The target is the head decoration protein of Mycolicibacterium peregrinum.

Target sequence: MSTDISVRSSSYQVEDRSWLVGTHGVDITPGITLDISKFTVVNGYIKSGQPLGKITATGLYGPYDNALSNGQEVCAGLLFSSVRAVDANGTALVKVGGARFIHGLVNTAKLPAAVDATGKADLPLIVWL

Starting binder sequence: SDYPGISMDEIIKMYDKAAKKIDKEWEKYKKENPDVEGNIEEAYLKIIEKFWPEFLEELKKRA

Modelled complex:
Amino acid sequence: MSTDISVRSSSYQVEDRSWLVGTHGVDITPGITLDISKFTVVNGYIKSGQPLGKITATGLYGPYDNALSNGQEVCAGLLFSSVRAVDANGTALVKVGGARFIHGLVNTAKLPAAVDATGKADLPLIVWL
Amino acid sequence: SDYPGISMDEIIKMYDKAAKKIDKEWEKYKKENPDVEGNIEEAYLKIIEKFWPEFLEELKKRA
């Protein structure tokens, strides 16, 4: 006898944009393409607020990393909306569209990854709380 | 925060004032330039630059 009728009919990531204070700046979030191979994908997603860097050779975006020298060492914004980074079988995607946040007020305690002083200096249109 | 001499609530209030000025100017720009697609990011940045530095200077003064 099965009495388990609470099977979830859908599964999706709940968007966590708590790092964004207010709604100013959301009208202009430039479109980007992520190079998924550069990220560590957790639970099939790349989280909103992920700091980003542009890879000079390809024009694609990877995570901000001040230790690199391929363009990712310059912080180019924060991922505005979380993106799905795997297919239905859990296999990593190659390129995924997204948007970068470049201007506003950010609650740093809510970011999924830290932005160091060098990265903050790369984003003069953001004020960091 | 990066501004230890100012409470978070005060920073938010100062930010809201600057944001309202930028948003008002941006809405005016969009009404006057309904067909501009190619330089929308550049236009937005120029409007931000009218008000954002003043806000940053006030933060520094109060910090």
């Amino acid at each position: 006898m099965s009495t388990d009728i609470s099977v979830r009919s859908s599964s999706y990531q709940v968007e966590d944009r708590s790092w964004l204070v207010g709604t100013h700046g959301v009208d202009i979030t430039p479109g980007i393409t992520l190079d998924i191979s550069k990220f560590t994908v957790v639970n099939g997603y790349i989280k909103s607020g992920q700091p980003l860097g542009k890879i000079t050779a390809t024009g694609l975006y990877g995570p901000y990393d001040n230790a690199l020298s391929n363009g990712q060492e310059v912080c180019a914004g924060l991922l505005f909306s979380s993106v799905r980074a795997v297919d239905a079988n859990g296999t990593a995607l190659v390129k995924v569209g997204g948007a970068r946040f470049i201007h506003g007020l950010v609650n740093t305690a809510k970011l999924p990854a830290a932005v160091d002083a060098t990265g903050k200096a790369d984003l003069p249109l953001i004020v960091w709380l | 925060s990066d501004y230890p001499g100012i409470s978070m609530d005060e920073i938010i209030k100062m930010y809201d004032k600057a944001a309202k000025k930028i948003d008002k100017e941006w809405e005016k720009y969009k009404k006057e330039n309904p067909d501009v697609e190619g330089n929308i990011e550049e236009a937005y940045l120029k409007i931000i630059e009218k008000f954002w530095p003043e806000f940053l200077e006030e933060l520094k003064k109060r910090a």

All structures and binding effects described here are computed predictions, not measurements.

## Mutant 1

Tyr15Asn and Lys30Tyr alter the binder's first helix, where Tyr15 packs against target His24, Gly104 and Leu105, and Lys30 grazes target Asp27. The mutant ranks worse than the starting design, which remains the running best. Asn15 keeps only Leu105, and Tyr30 makes no lasting contact. The small amide probably cannot cover the surface the ring did.

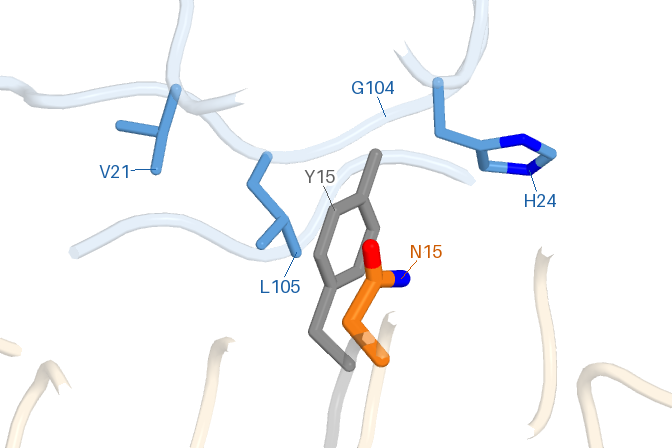
Tyr15Asn beside target His24, Gly104 and Leu105, with the old side chain gray, the new one orange and target residues blue. Only one of the repeated predictions is pictured each time, with dashes for its possible hydrogen bonds; the discussion ignores those that don't recur across predictions.

## Mutant 2

Glu41Asp, Tyr44Phe and Leu59Ile change the second helix. Glu41 touches target Pro30 and forms a salt bridge with Arg100, Tyr44 contacts target Ile28 and His103, and Leu59 meets target Val127. Predicted affinity is lower. Ile59 retains Val127, but Asp41 trades both partners for Ile28 and Phe44 disengages, which may explain the decline.

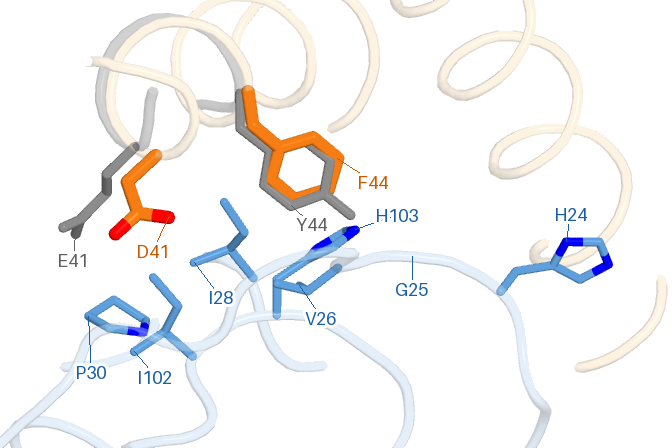
Tyr44Phe and Glu41Asp near target Ile28, Pro30 and His103.

## Mutant 3

Asp2Pro replaces a loop residue that forms a salt bridge with target Lys120 and a backbone hydrogen bond with Trp128. Ala18Tyr enlarges a first-helix residue with no steady contact. The mutant is a better predicted binder and becomes the running best. Pro2 and neighboring Tyr3 pack against target Leu129, while Tyr18 stacks against and hydrogen-bonds to target His103. Together, these additions appear to outweigh the lost polar contacts.

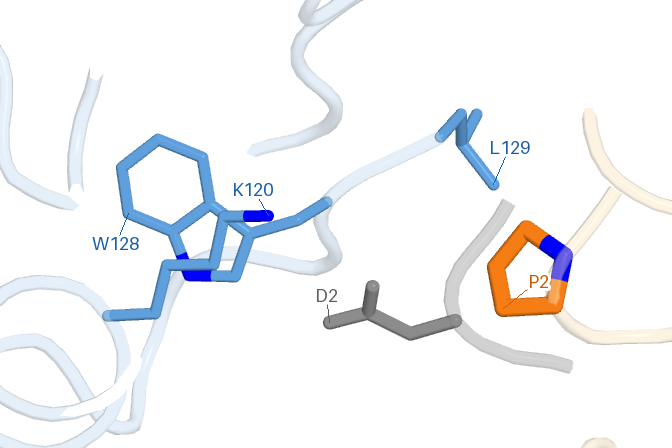
Asp2Pro near target Lys120, Trp128 and Leu129.

## Mutant 4

Tyr18Trp, Glu41Lys and Leu56Ala replace, respectively, a partner of target His103, the salt bridge to target Arg100 and a light contact with target Val127. This combination ranks far worse. Trp18 touches His103 without the hydrogen bond, Lys41 shifts to target Ile28, and Ala56 loses contact. The missing bond and a positive charge near Arg100 are both plausible costs.

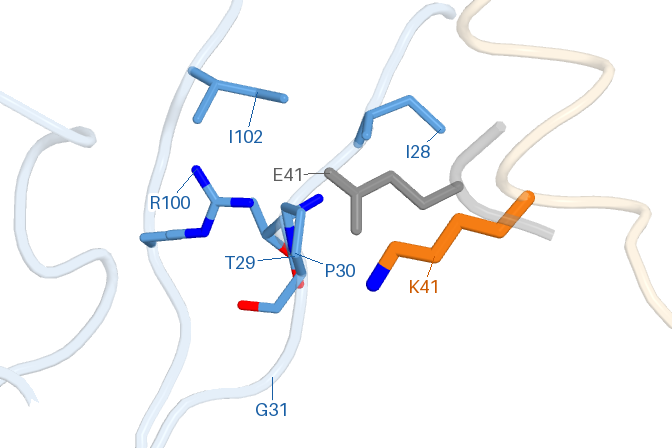
Glu41Lys near target Ile28, Pro30 and Arg100.

## Mutant 5

Trp26Leu, Glu41Val and Tyr44Phe come next. In the running best, Trp26 has no steady target contact, Glu41 meets target Pro30 and Arg100, and Tyr44 rests on target Asp27 and Ile28. Predicted affinity is essentially unchanged, and the mutations are not kept. Leu26 stays off the target, Val41 grazes Ile28, and Phe44 adds target Val26. That extra nonpolar packing may offset the lost salt bridge.

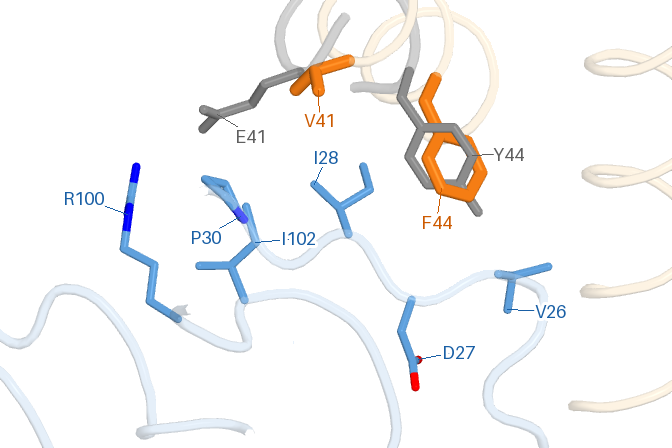
Tyr44Phe and Glu41Val near target Val26, Ile28 and Arg100.

## Mutant 6

Leu45Glu, Phe55Asn and Leu59Glu make the second helix more polar. Leu45 brushes target Ile102 and Leu125, Phe55 contacts target Leu105, and Leu59 contacts target Val127. The result is a far poorer predicted binder, with no reliable placement on the target. Polar groups are probably costly to bury against these hydrophobic residues.

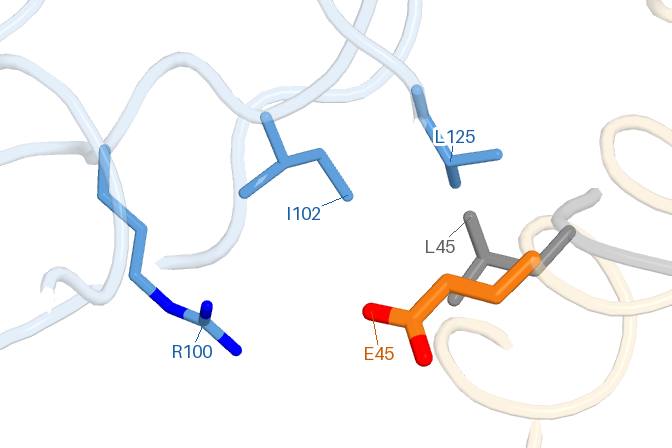
Leu45Glu near target Arg100, Ile102 and Leu125.

## Mutant 7

Ile12Phe, Tyr15Leu and Leu59Val alter residues that touch target Val21, Gly104 with Leu105, and Val127, respectively. The mutant ranks far worse, and its bound position is uncertain. All three replacements are hydrophobic, suggesting that shape matters as well as nonpolar character.

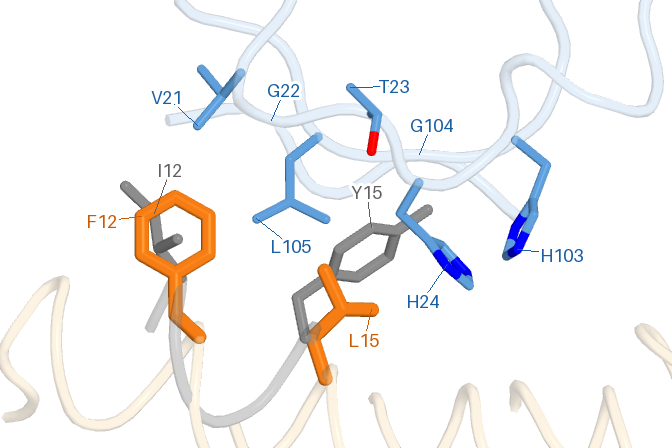
Tyr15Leu and Ile12Phe near target Val21, Gly104 and Leu105.

## Mutant 8

Glu41Leu removes the charge paired with target Arg100, beside Pro30, and Leu59Phe enlarges the side chain on target Val127. The mutant ranks about level with the running best, which stands. Leu41 packs against target Ile28 and Pro30, and Phe59 keeps Val127. Hydrophobic contact again seems able to replace the salt bridge.

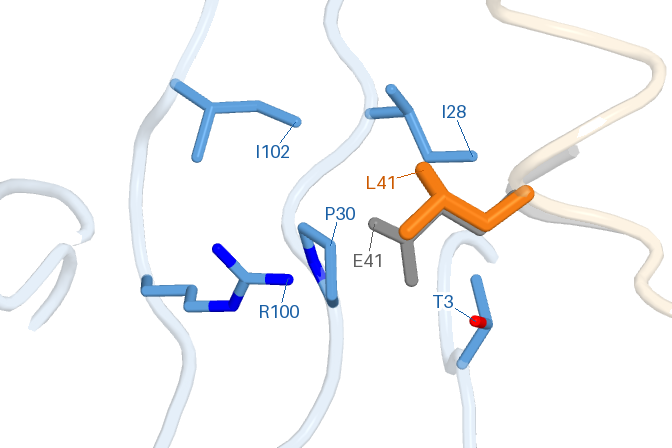
Glu41Leu near target Ile28, Pro30 and Arg100.

## Mutant 9

Asp16His changes a residue with no steady contact, Leu45Trp one that skims target Ile102 and Leu125, and Trp52Leu an extensively engaged one. Trp52 packs against target His103, Leu125, Ile126 and Val127 and hydrogen-bonds to the Pro124 backbone. Predicted affinity is far lower. His16 remains free and Trp45 packs more fully, but Leu52 retains only Leu125. Losing the broad indole ring and its hydrogen bond is the likeliest cause.

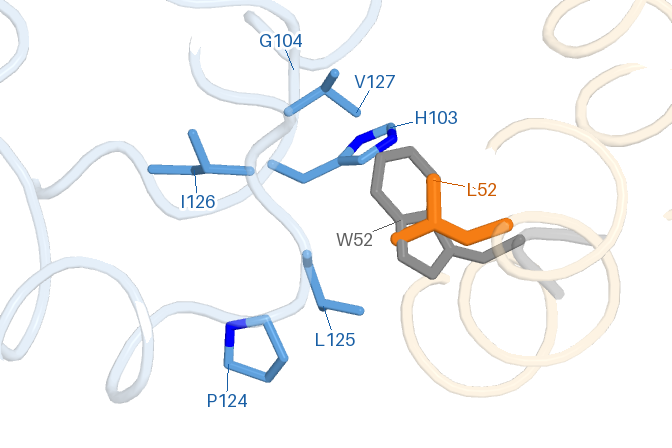
Trp52Leu beside target His103 and Pro124 through Val127.

## Mutant 10

Ile22Val shortens a first-helix residue without steady contact. It accompanies Glu41Val, beside target Pro30 and Arg100, and Tyr44Phe, on target Asp27 and Ile28. The mutant ranks better, and all three mutations join the running best. Val22 grazes target Val26, Val41 packs on Pro30, and Phe44 covers Val26 and Ile28, plausibly a good match for this nonpolar loop. Mutant 5 shares the last two mutations without improving, so either Val22 helps or retaining Trp26 matters.

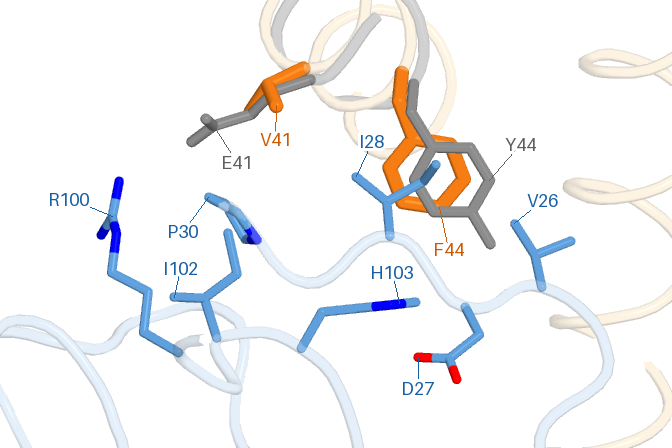
Tyr44Phe and Glu41Val near target Val26, Ile28 and Pro30.

## Mutant 11

Phe44Leu and Trp52Val remove two rings, one on target Val26 and Ile28, the other spanning target His103 and Pro124 through Val127. This is a far poorer predicted binder. Leu44 keeps only Ile28 and Val52 only Leu125, while binder Tyr3, Phe55 and Leu59 also lose contacts. As in mutant 9, an aliphatic residue seems unable to replace Trp52.

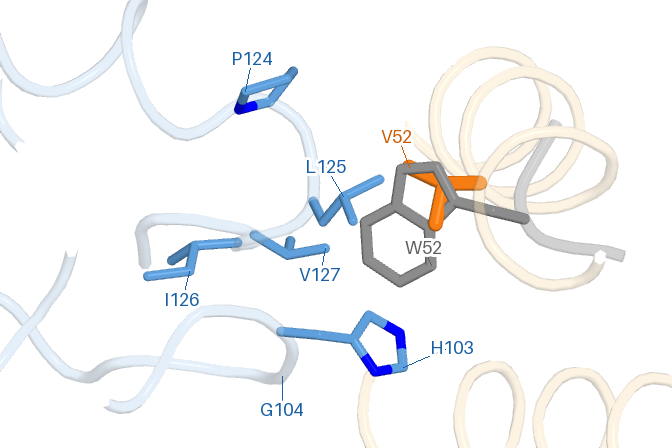
Trp52Val beside target His103 and Pro124 through Val127.

## Mutant 12

Asp23Met, Ile48Tyr and Leu59Phe introduce larger side chains. Asp23 lightly touches target Gly25 and Val26, Ile48 sits against target His103 and Leu125, and Leu59 against target Val127. Predicted affinity is much lower, and no dependable complex emerges. Because mutant 8 tolerates Phe59, crowding by Tyr48 or an effect of Met23 is more likely responsible.

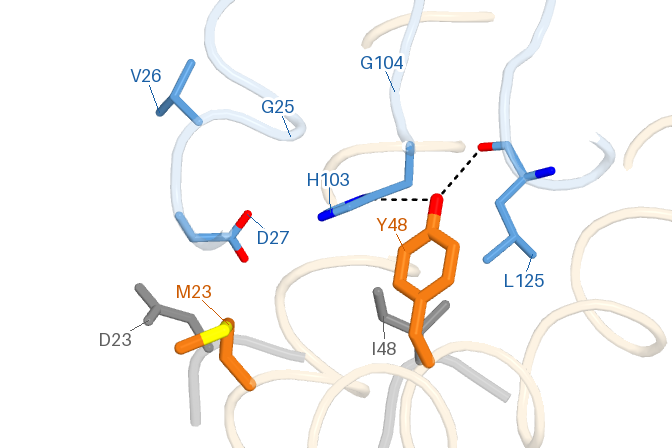
Ile48Tyr and Asp23Met near target Val26, His103 and Leu125.

## Mutant 13

Met8Leu changes a first-helix contact with target Leu129, while Leu45Asp and Leu59Lys place charges by target Ile102, Leu125 and Val127. The mutant ranks far worse and cannot be positioned with confidence. As in mutant 6, charges at positions 45 and 59 probably suit this hydrophobic surface poorly.

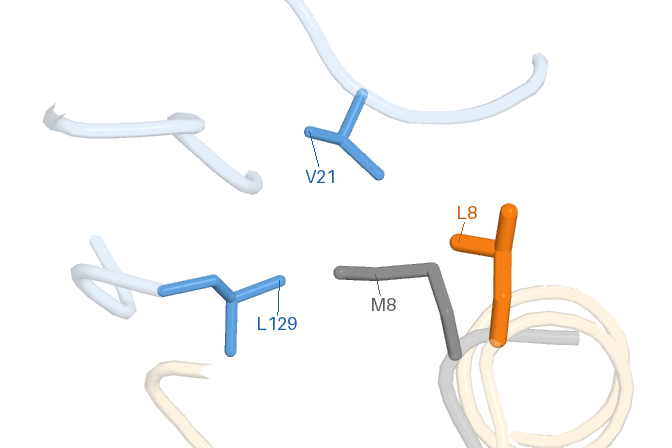
Met8Leu, overlaid on the earlier design's pose, near target Val21 and Leu129.

## Mutant 14

Val22Leu lengthens the residue grazing target Val26, and Phe55Val shrinks the one on target Leu105. Predicted affinity is far lower, with the binding arrangement unresolved. Valine may be too short to reach Leu105, though a poor fit of Leu22 cannot be excluded.

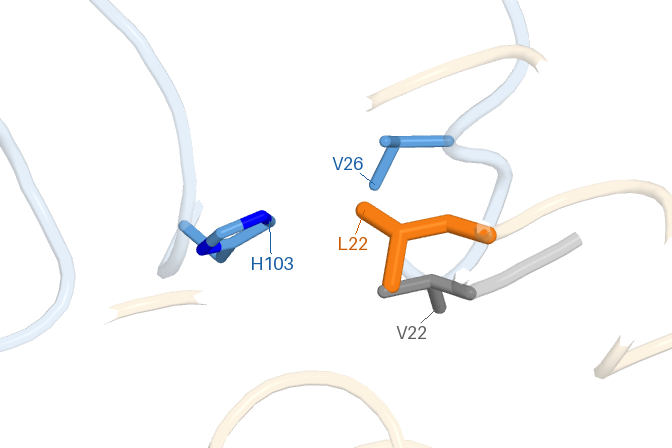
Val22Leu near target Val26 and His103.

## Mutant 15

Ile11Phe, Tyr15Ser and Val22Met alter first-helix contacts with target Leu129, Gly104 with Leu105, and Val26, respectively. The mutant is a much poorer predicted binder, lacking a trustworthy pose. Every replacement of Tyr15 so far accompanies a decline, which suggests its ring matters, although none is tested alone.

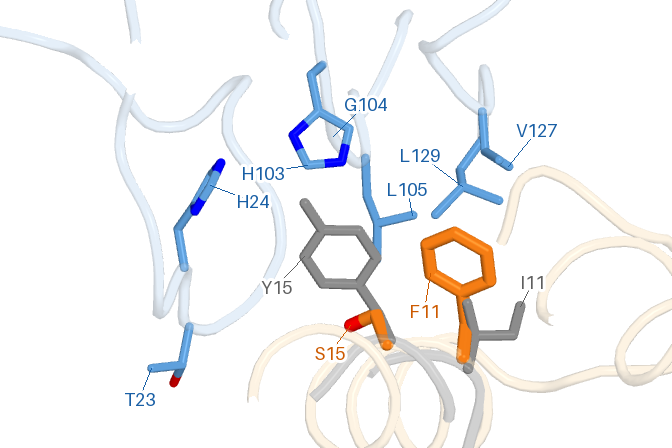
Tyr15Ser and Ile11Phe, overlaid on the earlier design's pose, near target Gly104, Leu105 and Leu129.

## Mutant 16

Ile11Ala trims a side chain on target Leu129, and Leu56Glu puts a charge where leucine brushes target Val127. The pair ranks worse. Ala11 still reaches Leu129, and Glu56 grazes target Pro124. The contacts change too little to give a clear explanation, though less hydrophobic surface may be buried.

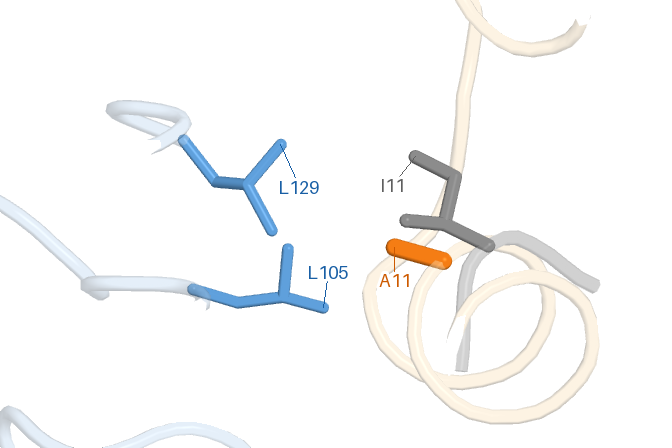
Ile11Ala near target Leu105 and Leu129.

## Mutant 17

Ile11Met, Ile12Val and Asp16Pro cluster in the first helix. Ile11 contacts target Leu129, Ile12 meets target Val21 and Gly22, and Asp16 skims target Thr23. The mutant ranks far worse, and its placement is unreliable. Proline lacks the backbone hydrogen needed within a helix, so Pro16 may distort this binding face.

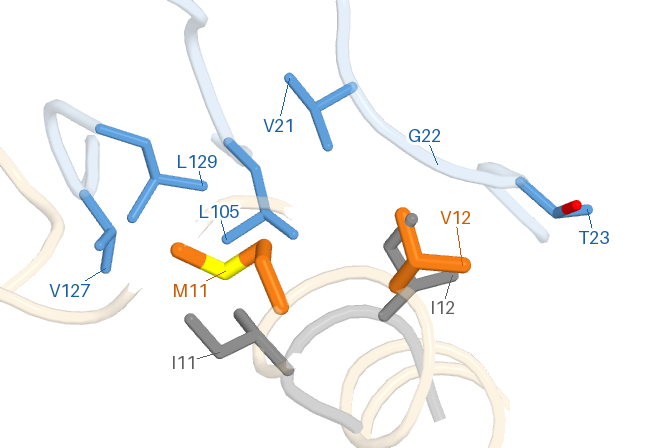
Ile12Val and Ile11Met, overlaid on the earlier design's pose, near target Val21, Gly22 and Leu129.

## The resulting design

Mutant 10 is the best overall, carrying Asp2Pro, Ala18Tyr, Ile22Val, Glu41Val and Tyr44Phe. It ranks far better than the starting design, and its interface is predicted with confidence.

Final binder sequence: SPYPGISMDEIIKMYDKYAKKVDKEWEKYKKENPDVEGNIVEAFLKIIEKFWPEFLEELKKRA

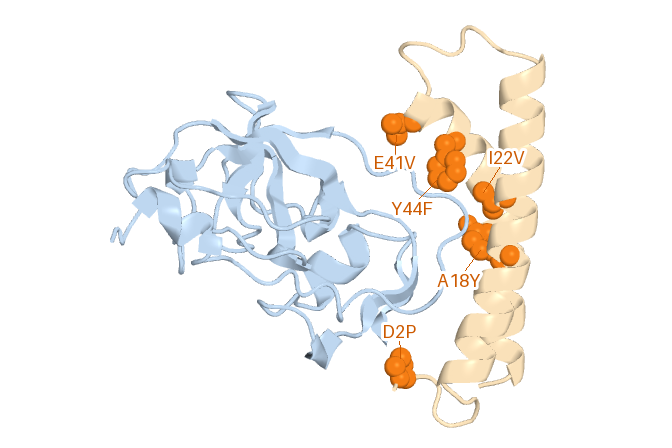
The final complex, with the target pale blue, the binder pale orange and side chains that differ from the start as orange spheres.

The predictions favor a largely hydrophobic binder face with well-placed aromatic rings. Trp52 spans target His103 and Leu125 through Val127 and bonds to the Pro124 backbone, with Ile48 alongside. Tyr15 and Phe55 cover target Leu105, and Tyr18 offers target His103 both packing and a hydrogen bond.

Around this center, nonpolar side chains are favored: Pro2, Tyr3, Met8 and Ile11 on target Leu129, Ile12 on target Val21, Leu59 on target Val127, and Val41 and Phe44 on the target loop from Val26 to Pro30. The salt bridges to target Lys120 and Arg100 appear dispensable.

The predictions argue against removing the rings at binder positions 15, 52 and 55, placing charges at 45 and 59, adding bulk at 48, or putting proline within the first helix. Because every mutant combines mutations, these single-position preferences remain inferences.